An arginine in a loop of the target, a DUF2845 domain-containing protein from Strongyloididae, met two helices of a 94-residue minibinder and formed a salt bridge with each. All structures and binding outcomes described here came from computation, not measurement.

Target sequence: MKMYIILFILSLFVITTKGRARAGEDMFITCKIKCEGITNSNNGINLICVRKSFKGSSCRTQKKYGCGFGEHILKNYDGTIVSAAKTKGCYTDRDKRILSEQNVSEIKMNSFGTLKLDTGKRFMIINGGRCNEEYCNK

Starting binder sequence: QGISSAIAVYLLLNSLDSTLSLEKLKEVYEEAKKISNSGLSPKEKRDKMYEYLKENGVNVKALERAYDDDEAEAVVLVILLAIQQVINEKKAQQ

The predicted pose of the binder on its target:
């Protein structure tokens, strides 16, 4: 009985470490970076595209996070577009966290979906996808 | 990174619009421009702008989470453009 319990515990430890090792040793992949403003608001500057990470052409992320791509549309209630952009980049833990904070479902791997944020007099539409192969968002 | 940028901008615009009157937005815009034109480092400008916006009841949490320290220059620009955008929207509603 004691020897059987020890073998069972070791078996669980081996399974757990293999699972953690595979998750912790996931390949890094390269993703395309691009931010293309659909509107030229704010003196020709797109609010969504203003960030350092869009200055590069590619980024690296873990395969479990993958590459992201999509279209982000910010509208006033009257239908006026405030800002709209097409983006390509790395999907990150930051993206996952901010969606969770808005009580919005995370975009599933190898899936495309539409997310809507609708509070106040503005709404945001996110038409986006994820993929997990080298340069899959090119 | 596109999602975090888009949501951070969305939430900032909503907070500015719901919290500040047009007159207060103009005041906030002048102070933000003063901070931007100062001799401070980008990180110091961003932190000063964050504190000033928070003092005025504006929620900057999504910006703080979406942008790293090495993106402080971008945050400064986003704040200025967002304030200007809401000012322009409120003027158009008059």
């Amino acid at each position: 009985m004691k020897m059987y319990i020890i073998l069972f515990i070791l078996s669980l430890f081996v399974i757990t470490t293999k699972g953690r090792a595979r998750a912790g040793e996931d390949m890094f992949i390269t993703c395309k970076i691009k931010c293309e403003g659909i509107t030229n608001s704010n003196n020709g500057i797109n609010l969504i595209c203003v960030r350092k990470s869009f200055k590069g052409s590619s980024c690296r992320t873990q395969k479990k996070y993958g590459c992201g791509f999509g279209e982000h549309i910010l509208k006033n209630y009257d239908g006026t577009i405030v800002s709209a952009a097409k983006t390509k980049g790395c999907y990150t833990d930051r993206d996952k966290r901010i969606l969770s904070e808005q009580n919005v479902s995370e975009i599933k791997m190898n899936s495309f979906g539409t997310l809507k944020l609708d509070t106040g007099k503005r709404f945001m539409i996110i038409n986006g996808g994820r993929c997990n192969e080298e340069y899959c968002n090119k | 990174q596109g999602i975090s940028s888009a949501i951070a901008v969305y939430l900032l615009l909503n907070s500015l619009d719901s919290t500040l009157s047009l007159e207060k937005l103009k005041e906030v815009y002048e102070e933000a421009k003063k901070i931007s034109n100062s001799g401070l480092s980008p990180k110091e400008k961003r932190d000063k702008m964050y504190e000033y916006l928070k003092e005025n009841g504006v929620n900057v949490k999504a910006l703080e989470r979406a942008y790293d320290d090495d993106e402080a220059e971008a945050v400064v620009l986003v704040i200025l453009l967002a304030i200007q955008q809401v000012i322009n929207e409120k003027k158009a509603q008059q």

That arginine was Arg122. The binder's first helix ran from it along hydrophobic target residues, including Ile48, Ile98 and Met124, toward the target's Arg51 and Asp95. The binder's fourth and fifth helices also touched the target. The starting design served as the initial lead.

The first candidate carried p.Tyr10Phe in the binder's first helix. Tyr10 lay against target Leu74, Leu117, Phe123 and Met124 and hydrogen-bonded to Leu117, Thr119 and Arg122. The modelled interaction was essentially unchanged. Phenylalanine kept the packing without those hydrogen bonds, suggesting that the ring mattered more here than the hydroxyl.

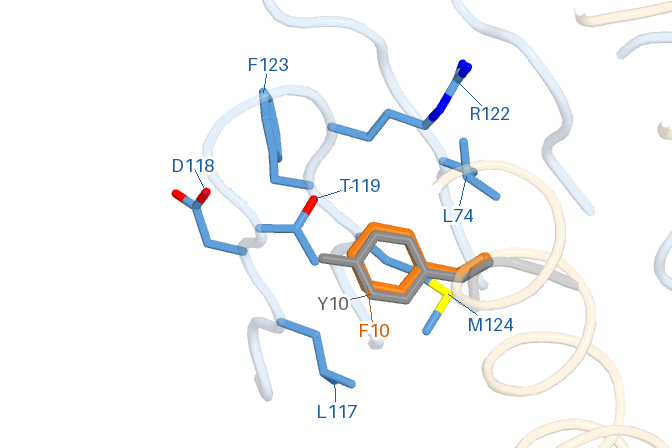
The p.Tyr10Phe site, with the old side chain in gray, the new one in orange and target residues, including Leu74, Leu117, Arg122 and Met124, in blue. The close-ups each come from a single predicted structure, whose polar contacts are dashed; the text goes by what most predictions agree on, which may be fewer bonds.

Next, p.Leu11Thr shortened the neighboring residue, which rested on target Gln102. The candidate scored level with the current lead. Threonine only grazed Gln102, so leucine's contact with this polar side chain was probably worth little.

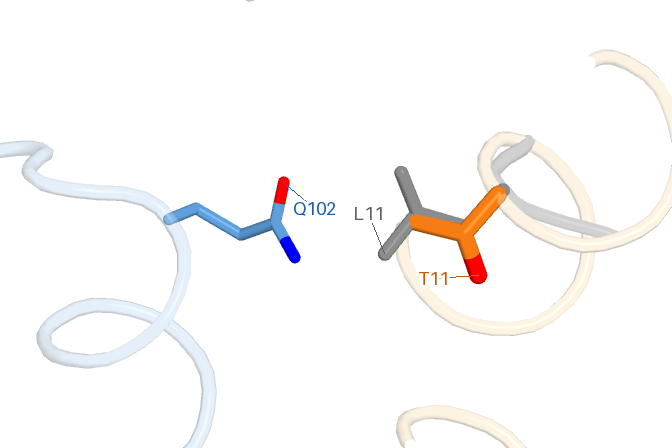
The p.Leu11Thr mutation beside target Gln102.

The same leucine, with its Gln102 contact, was exchanged for a more flexible side chain in p.Leu11Met. Expected affinity stayed about the same. Methionine also made little contact with Gln102, consistent with a position that demanded no particular fit.

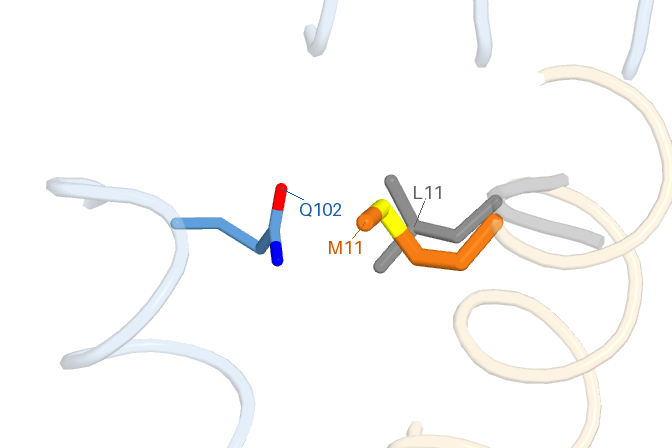
The p.Leu11Met mutation beside target Gln102.

The mutation p.Leu13Met altered a first-helix residue that leaned on target Arg122 and hydrogen-bonded to it through the backbone. By the model, binding was no more or less likely. Methionine preserved both interactions and reached target Leu74 and Val82, but the added hydrophobic contact brought no evident benefit.

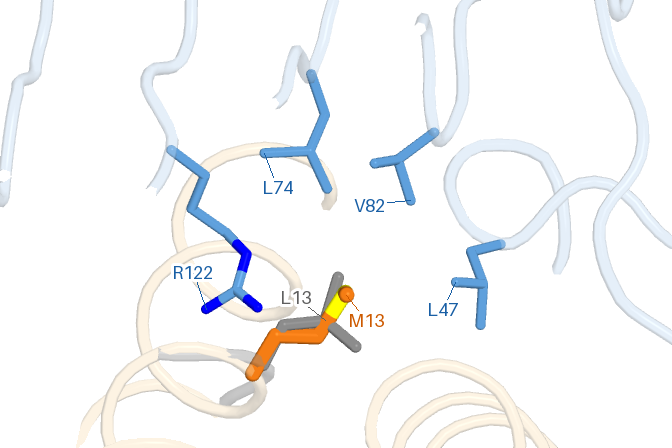
The p.Leu13Met mutation with target Leu47, Leu74, Val82 and Arg122.

One helical turn along, p.Asp17Asn removed the charge from a residue that formed salt bridges with target Lys121 and Arg122. The predicted stability of the complex hardly moved. Asparagine lost both bridges, which may have contributed little because water competes well for charges on a protein surface.

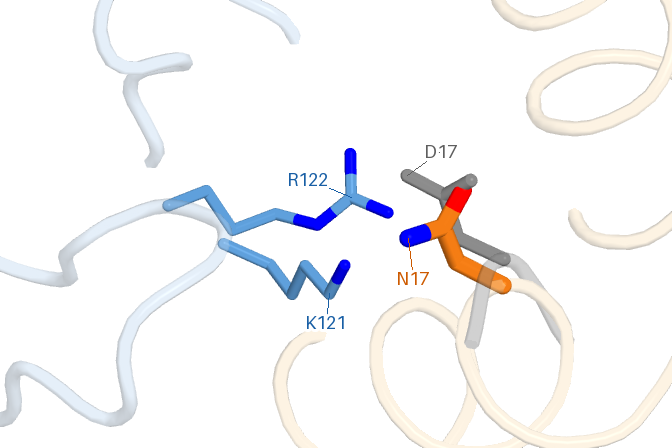
The p.Asp17Asn mutation with target Lys121 and Arg122.

In the fifth helix, p.Leu81Asn put a polar group in place of a leucine that sat against target Ile45 and Leu47. This candidate scored about the same as the current lead. Asparagine merely brushed those residues, and binder Val78 lost its contact with target Val50, so this hydrophobic patch appeared to be a minor support.

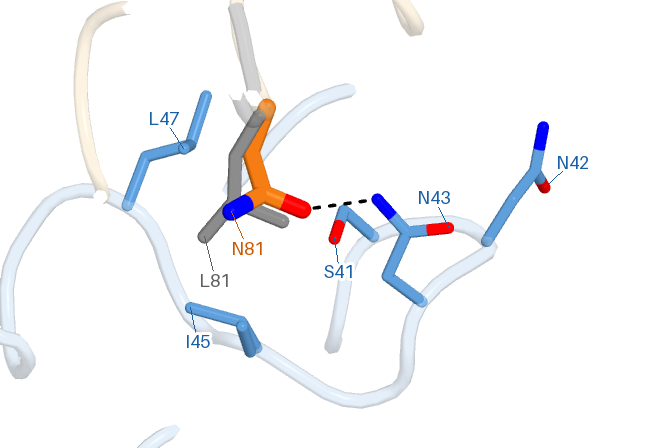
The p.Leu81Asn mutation with target Ser41, Asn43, Ile45 and Leu47.

Near the end of that helix, p.Gln93Tyr replaced a glutamine that scarcely reached target Lys121. The modelled interaction was no stronger or weaker. Tyrosine remained just as peripheral, probably too far out for its ring to matter.

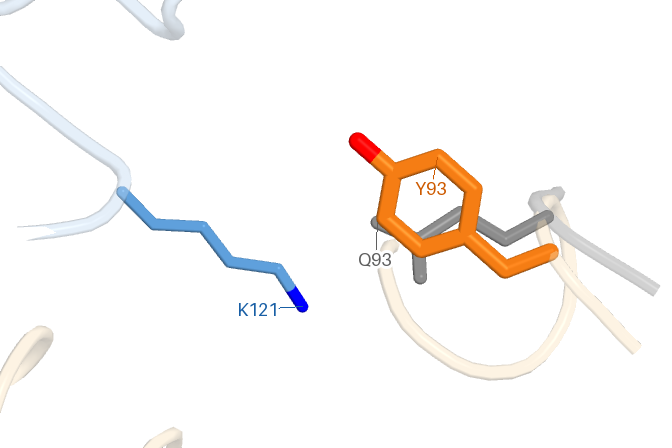
The p.Gln93Tyr mutation near target Lys121.

The next candidate combined p.Leu13Gln and p.Asn14Lys in the first helix. Leu13 contacted target Arg122, while Asn14 hydrogen-bonded to both Thr119 and Arg122. The pair was predicted to destabilize the complex and was discarded. Gln13 hydrogen-bonded to Arg122, but Lys14 only rested against Thr119, and binder Asp17 lost its salt bridge to Arg122. A positive charge beside that arginine was a plausible cause, although neither mutation was tested alone.

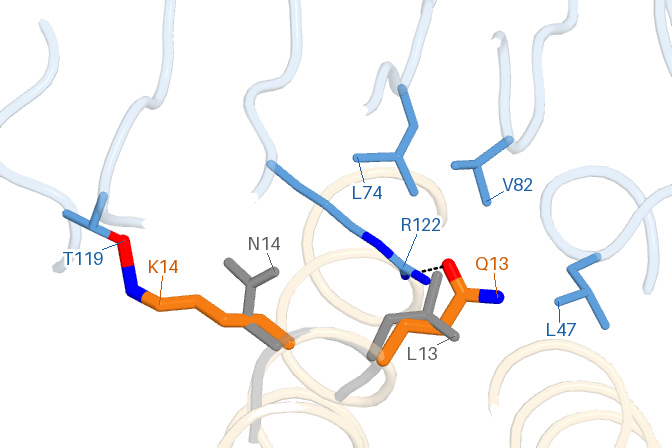
The p.Leu13Gln and p.Asn14Lys mutations with target Leu74, Val82, Thr119 and Arg122.

Another pairing joined p.Asn14Glu with p.Ala74Asp. Asn14 supplied the hydrogen bonds to target Thr119 and Arg122, and Ala74, in the fifth helix, touched target Val50. The modelled interaction got stronger, and this candidate became the current lead. Glu14 formed a salt bridge with Arg122, while Asp74 lay against target Arg51 and Lys52 and hydrogen-bonded to the Lys52 backbone. Binder Glu73 also gained a salt bridge to Lys52. Both new residues suited their basic surroundings, but this comparison could not apportion the gain.

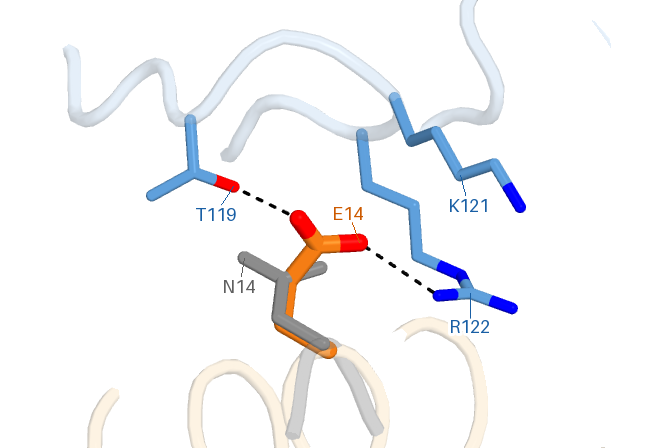
The p.Asn14Glu mutation with target Thr119, Lys121 and Arg122.

On that background, p.Gln1Phe was combined with p.Glu14Pro. The binder's N-terminal Gln1 touched target Phe54 and hydrogen-bonded to Ser53, Cys90 and Asp95, and Glu14 paired with Arg122. No appreciable change in affinity was expected, and the current lead stood. Phe1 settled among target Phe69, His72 and Tyr91, retaining the backbone bonds to Cys90 and Asp95, while Pro14 gave up the salt bridge. New aromatic packing might have offset a cost of proline in the helix, or both effects might have been small.

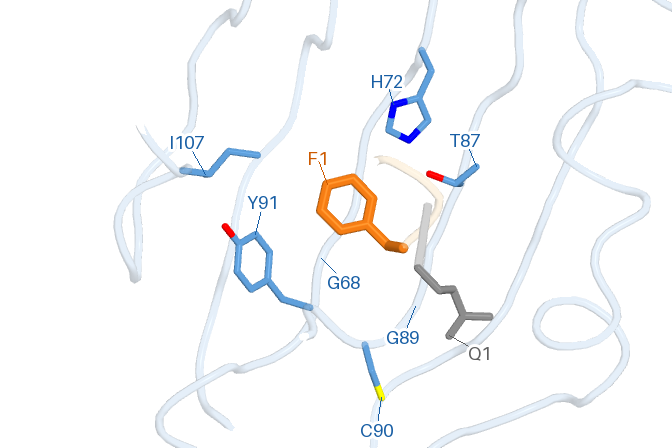
The p.Gln1Phe mutation with target His72, Thr87, Cys90 and Tyr91.

A further candidate carried p.Leu11Phe and p.Glu71Asp. Leu11 rested on target Gln102, and Glu71, in the loop before the fifth helix, formed salt bridges with target Arg51 and Arg94. The candidate scored on a par with the current lead. Phe11 still met Gln102 and the shorter Asp71 still reached both arginines, which probably explained the similar result.

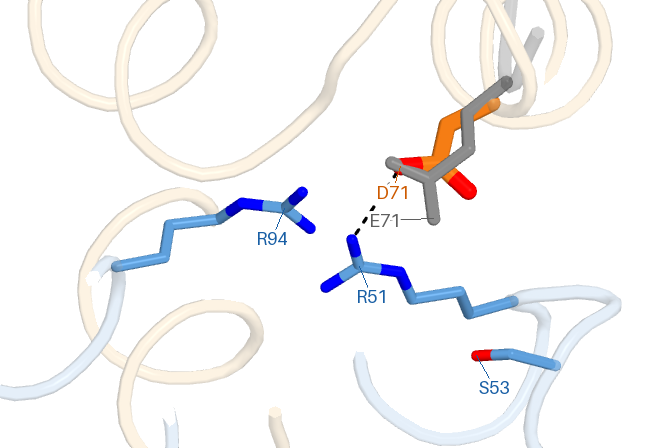
The p.Glu71Asp mutation with target Arg51, Ser53 and Arg94.

The reversion p.Glu14Asn removed the glutamate that touched target Thr119 and paired with Arg122, leaving binder Asp74 in place. By the model, the candidate was about as likely to bind as the current lead, which kept Glu14. Asparagine restored hydrogen bonds to both target residues. Since this sequence differed from the start only by p.Ala74Asp, that mutation probably accounted for most of the earlier gain.

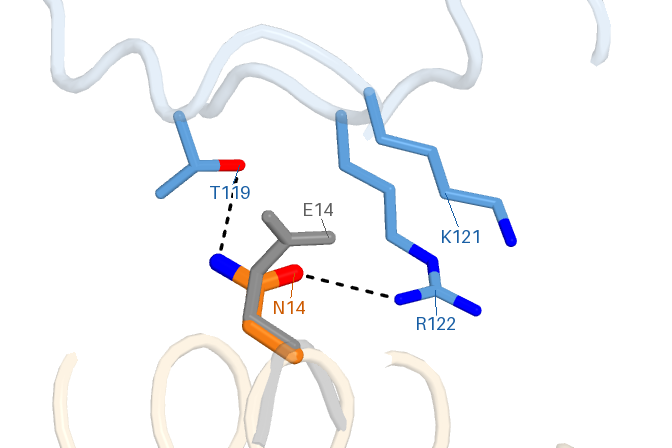
The p.Glu14Asn mutation with target Thr119, Lys121 and Arg122.

In the fifth helix, p.Val78Ile enlarged a residue that lay at the margin of target Leu47 and Val50. The modelled interaction held steady. Isoleucine made fuller contact with Val50, but one added carbon at this patch was apparently too little to matter.

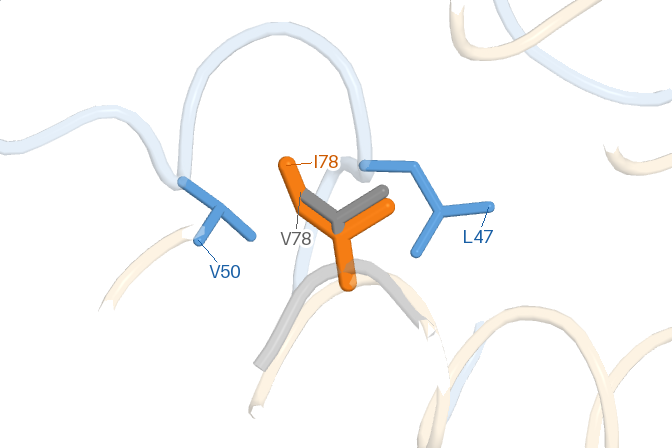
The p.Val78Ile mutation with target Leu47 and Val50.

The mutations p.Leu13Ser and p.Asp74Phe were then made together. Leu13 touched target Leu47 and bonded to Arg122 through its backbone, while Asp74 engaged target Arg51 and Lys52. The pair left predicted stability much as it was and was not adopted. Ser13 kept the backbone bond, and Phe74 spread across target Val50, Arg51, Lys52 and Lys55. The salt bridge to Lys52 passed from binder Glu73 to Asp70. Position 74 therefore seemed to benefit from reaching Arg51 and Lys52, with or without a negative charge.

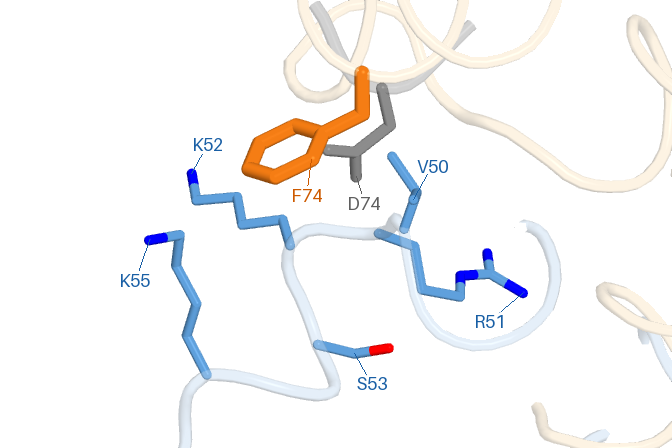
The p.Asp74Phe mutation with target Val50, Arg51, Lys52 and Lys55.

Farther along the fifth helix, p.Gln85Trp replaced a glutamine that hydrogen-bonded to target Ser41 and touched Val82. The mutation was expected to enhance affinity and was carried forward in the new lead. Tryptophan exchanged that hydrogen bond for packing against Ser41 and Asn42, while still meeting Val82. Its broad ring probably covered this target loop more fully. The first helix also adjusted, with binder Val9 and Tyr10 gaining contact with target Ile48 as Ile7 lost Leu99 and Leu117.

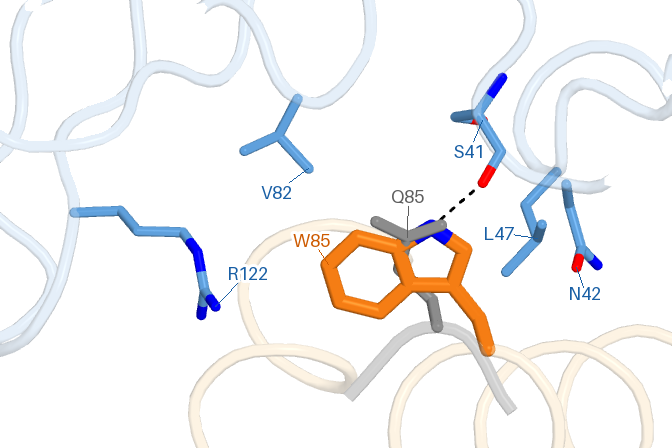
The p.Gln85Trp mutation with target Ser41, Asn42, Leu47, Val82 and Arg122.

With p.Asp17Tyr, an aromatic ring replaced the aspartate that bridged to target Lys121 and Arg122. The candidate scored neither clearly above nor below the current lead and was set aside. Tyrosine lay against Arg122 without either salt bridge. As with asparagine at this position, the charge appeared dispensable.

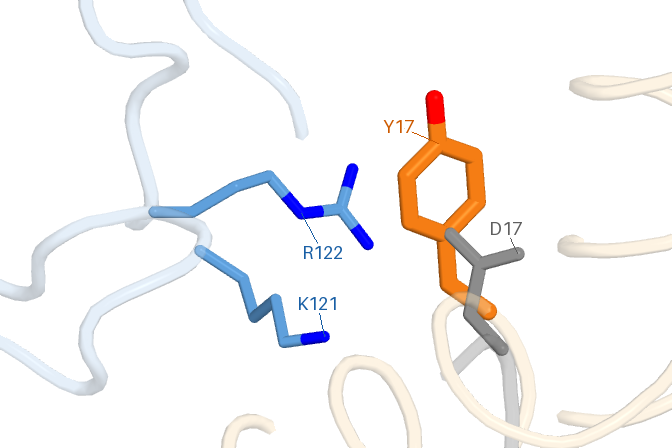
The p.Asp17Tyr mutation with target Lys121 and Arg122.

In the fourth helix, p.Arg65Ile changed a residue that formed a salt bridge with target Glu101 and a backbone hydrogen bond to Arg97. This was predicted to stabilize the complex, and the mutation was retained. Isoleucine nestled against Arg97, Ile98 and Glu101 on a target helix, while binder Lys61 took over the salt bridge to Glu101. The likely advantage was added nonpolar contact with the charge pairing preserved and one less positive charge near Arg97.

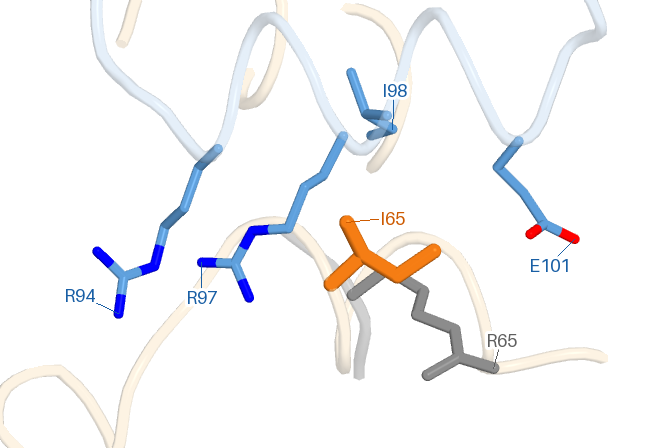
The p.Arg65Ile mutation with target Arg94, Arg97, Ile98 and Glu101.

That candidate was the best overall, carrying p.Asn14Glu, p.Arg65Ile, p.Ala74Asp and p.Gln85Trp. It scored far above the starting design, and its interface was predicted with confidence.

Final binder sequence: QGISSAIAVYLLLESLDSTLSLEKLKEVYEEAKKISNSGLSPKEKRDKMYEYLKENGVNVKALEIAYDDDEAEDVVLVILLAIQWVINEKKAQQ

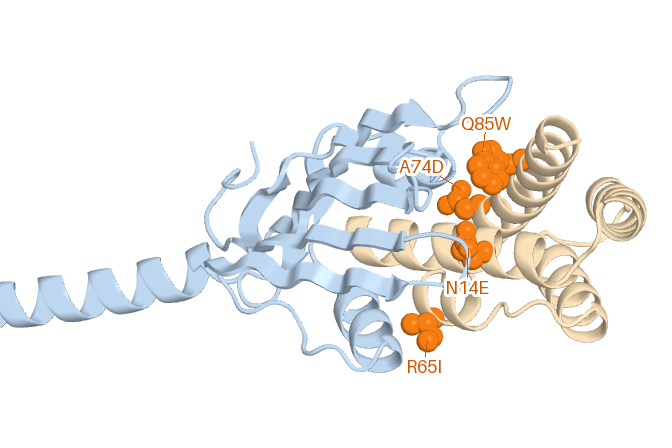
The whole final complex, with the target in pale blue, the binder in pale orange and the side chains that differ from the start as orange spheres.

Taken together, the predictions favored a binder whose first helix laid hydrophobic side chains along the target. Binder Ile3, Ala6, Ile7, Val9 and Tyr10 covered target Ile48, Ile98, Met124 and Ile126, while Ser4 and Ser5 hydrogen-bonded to Arg51, and Ser4 also to Asp95. Of these positions only 10 was varied, and either tyrosine or phenylalanine served in the starting design. Acidic binder residues at 68, 71 and 73 complemented target Arg94, Arg51 and Lys52.

The predicted gains came around this core. They favored a branched hydrophobic residue at binder position 65 against target Ile98, with Lys61 available for Glu101, and a large aromatic ring at 85 against the loop containing target Ser41. At 74, they favored a side chain able to reach target Arg51 and Lys52, such as aspartate or, apparently, phenylalanine. Position 14 accepted glutamate or asparagine facing target Arg122, and changes at 11, 17, 78, 81 and 93 made little difference. The combination to avoid was glutamine at 13 with lysine at 14, most plausibly because it placed a positive charge beside the target's Arg122.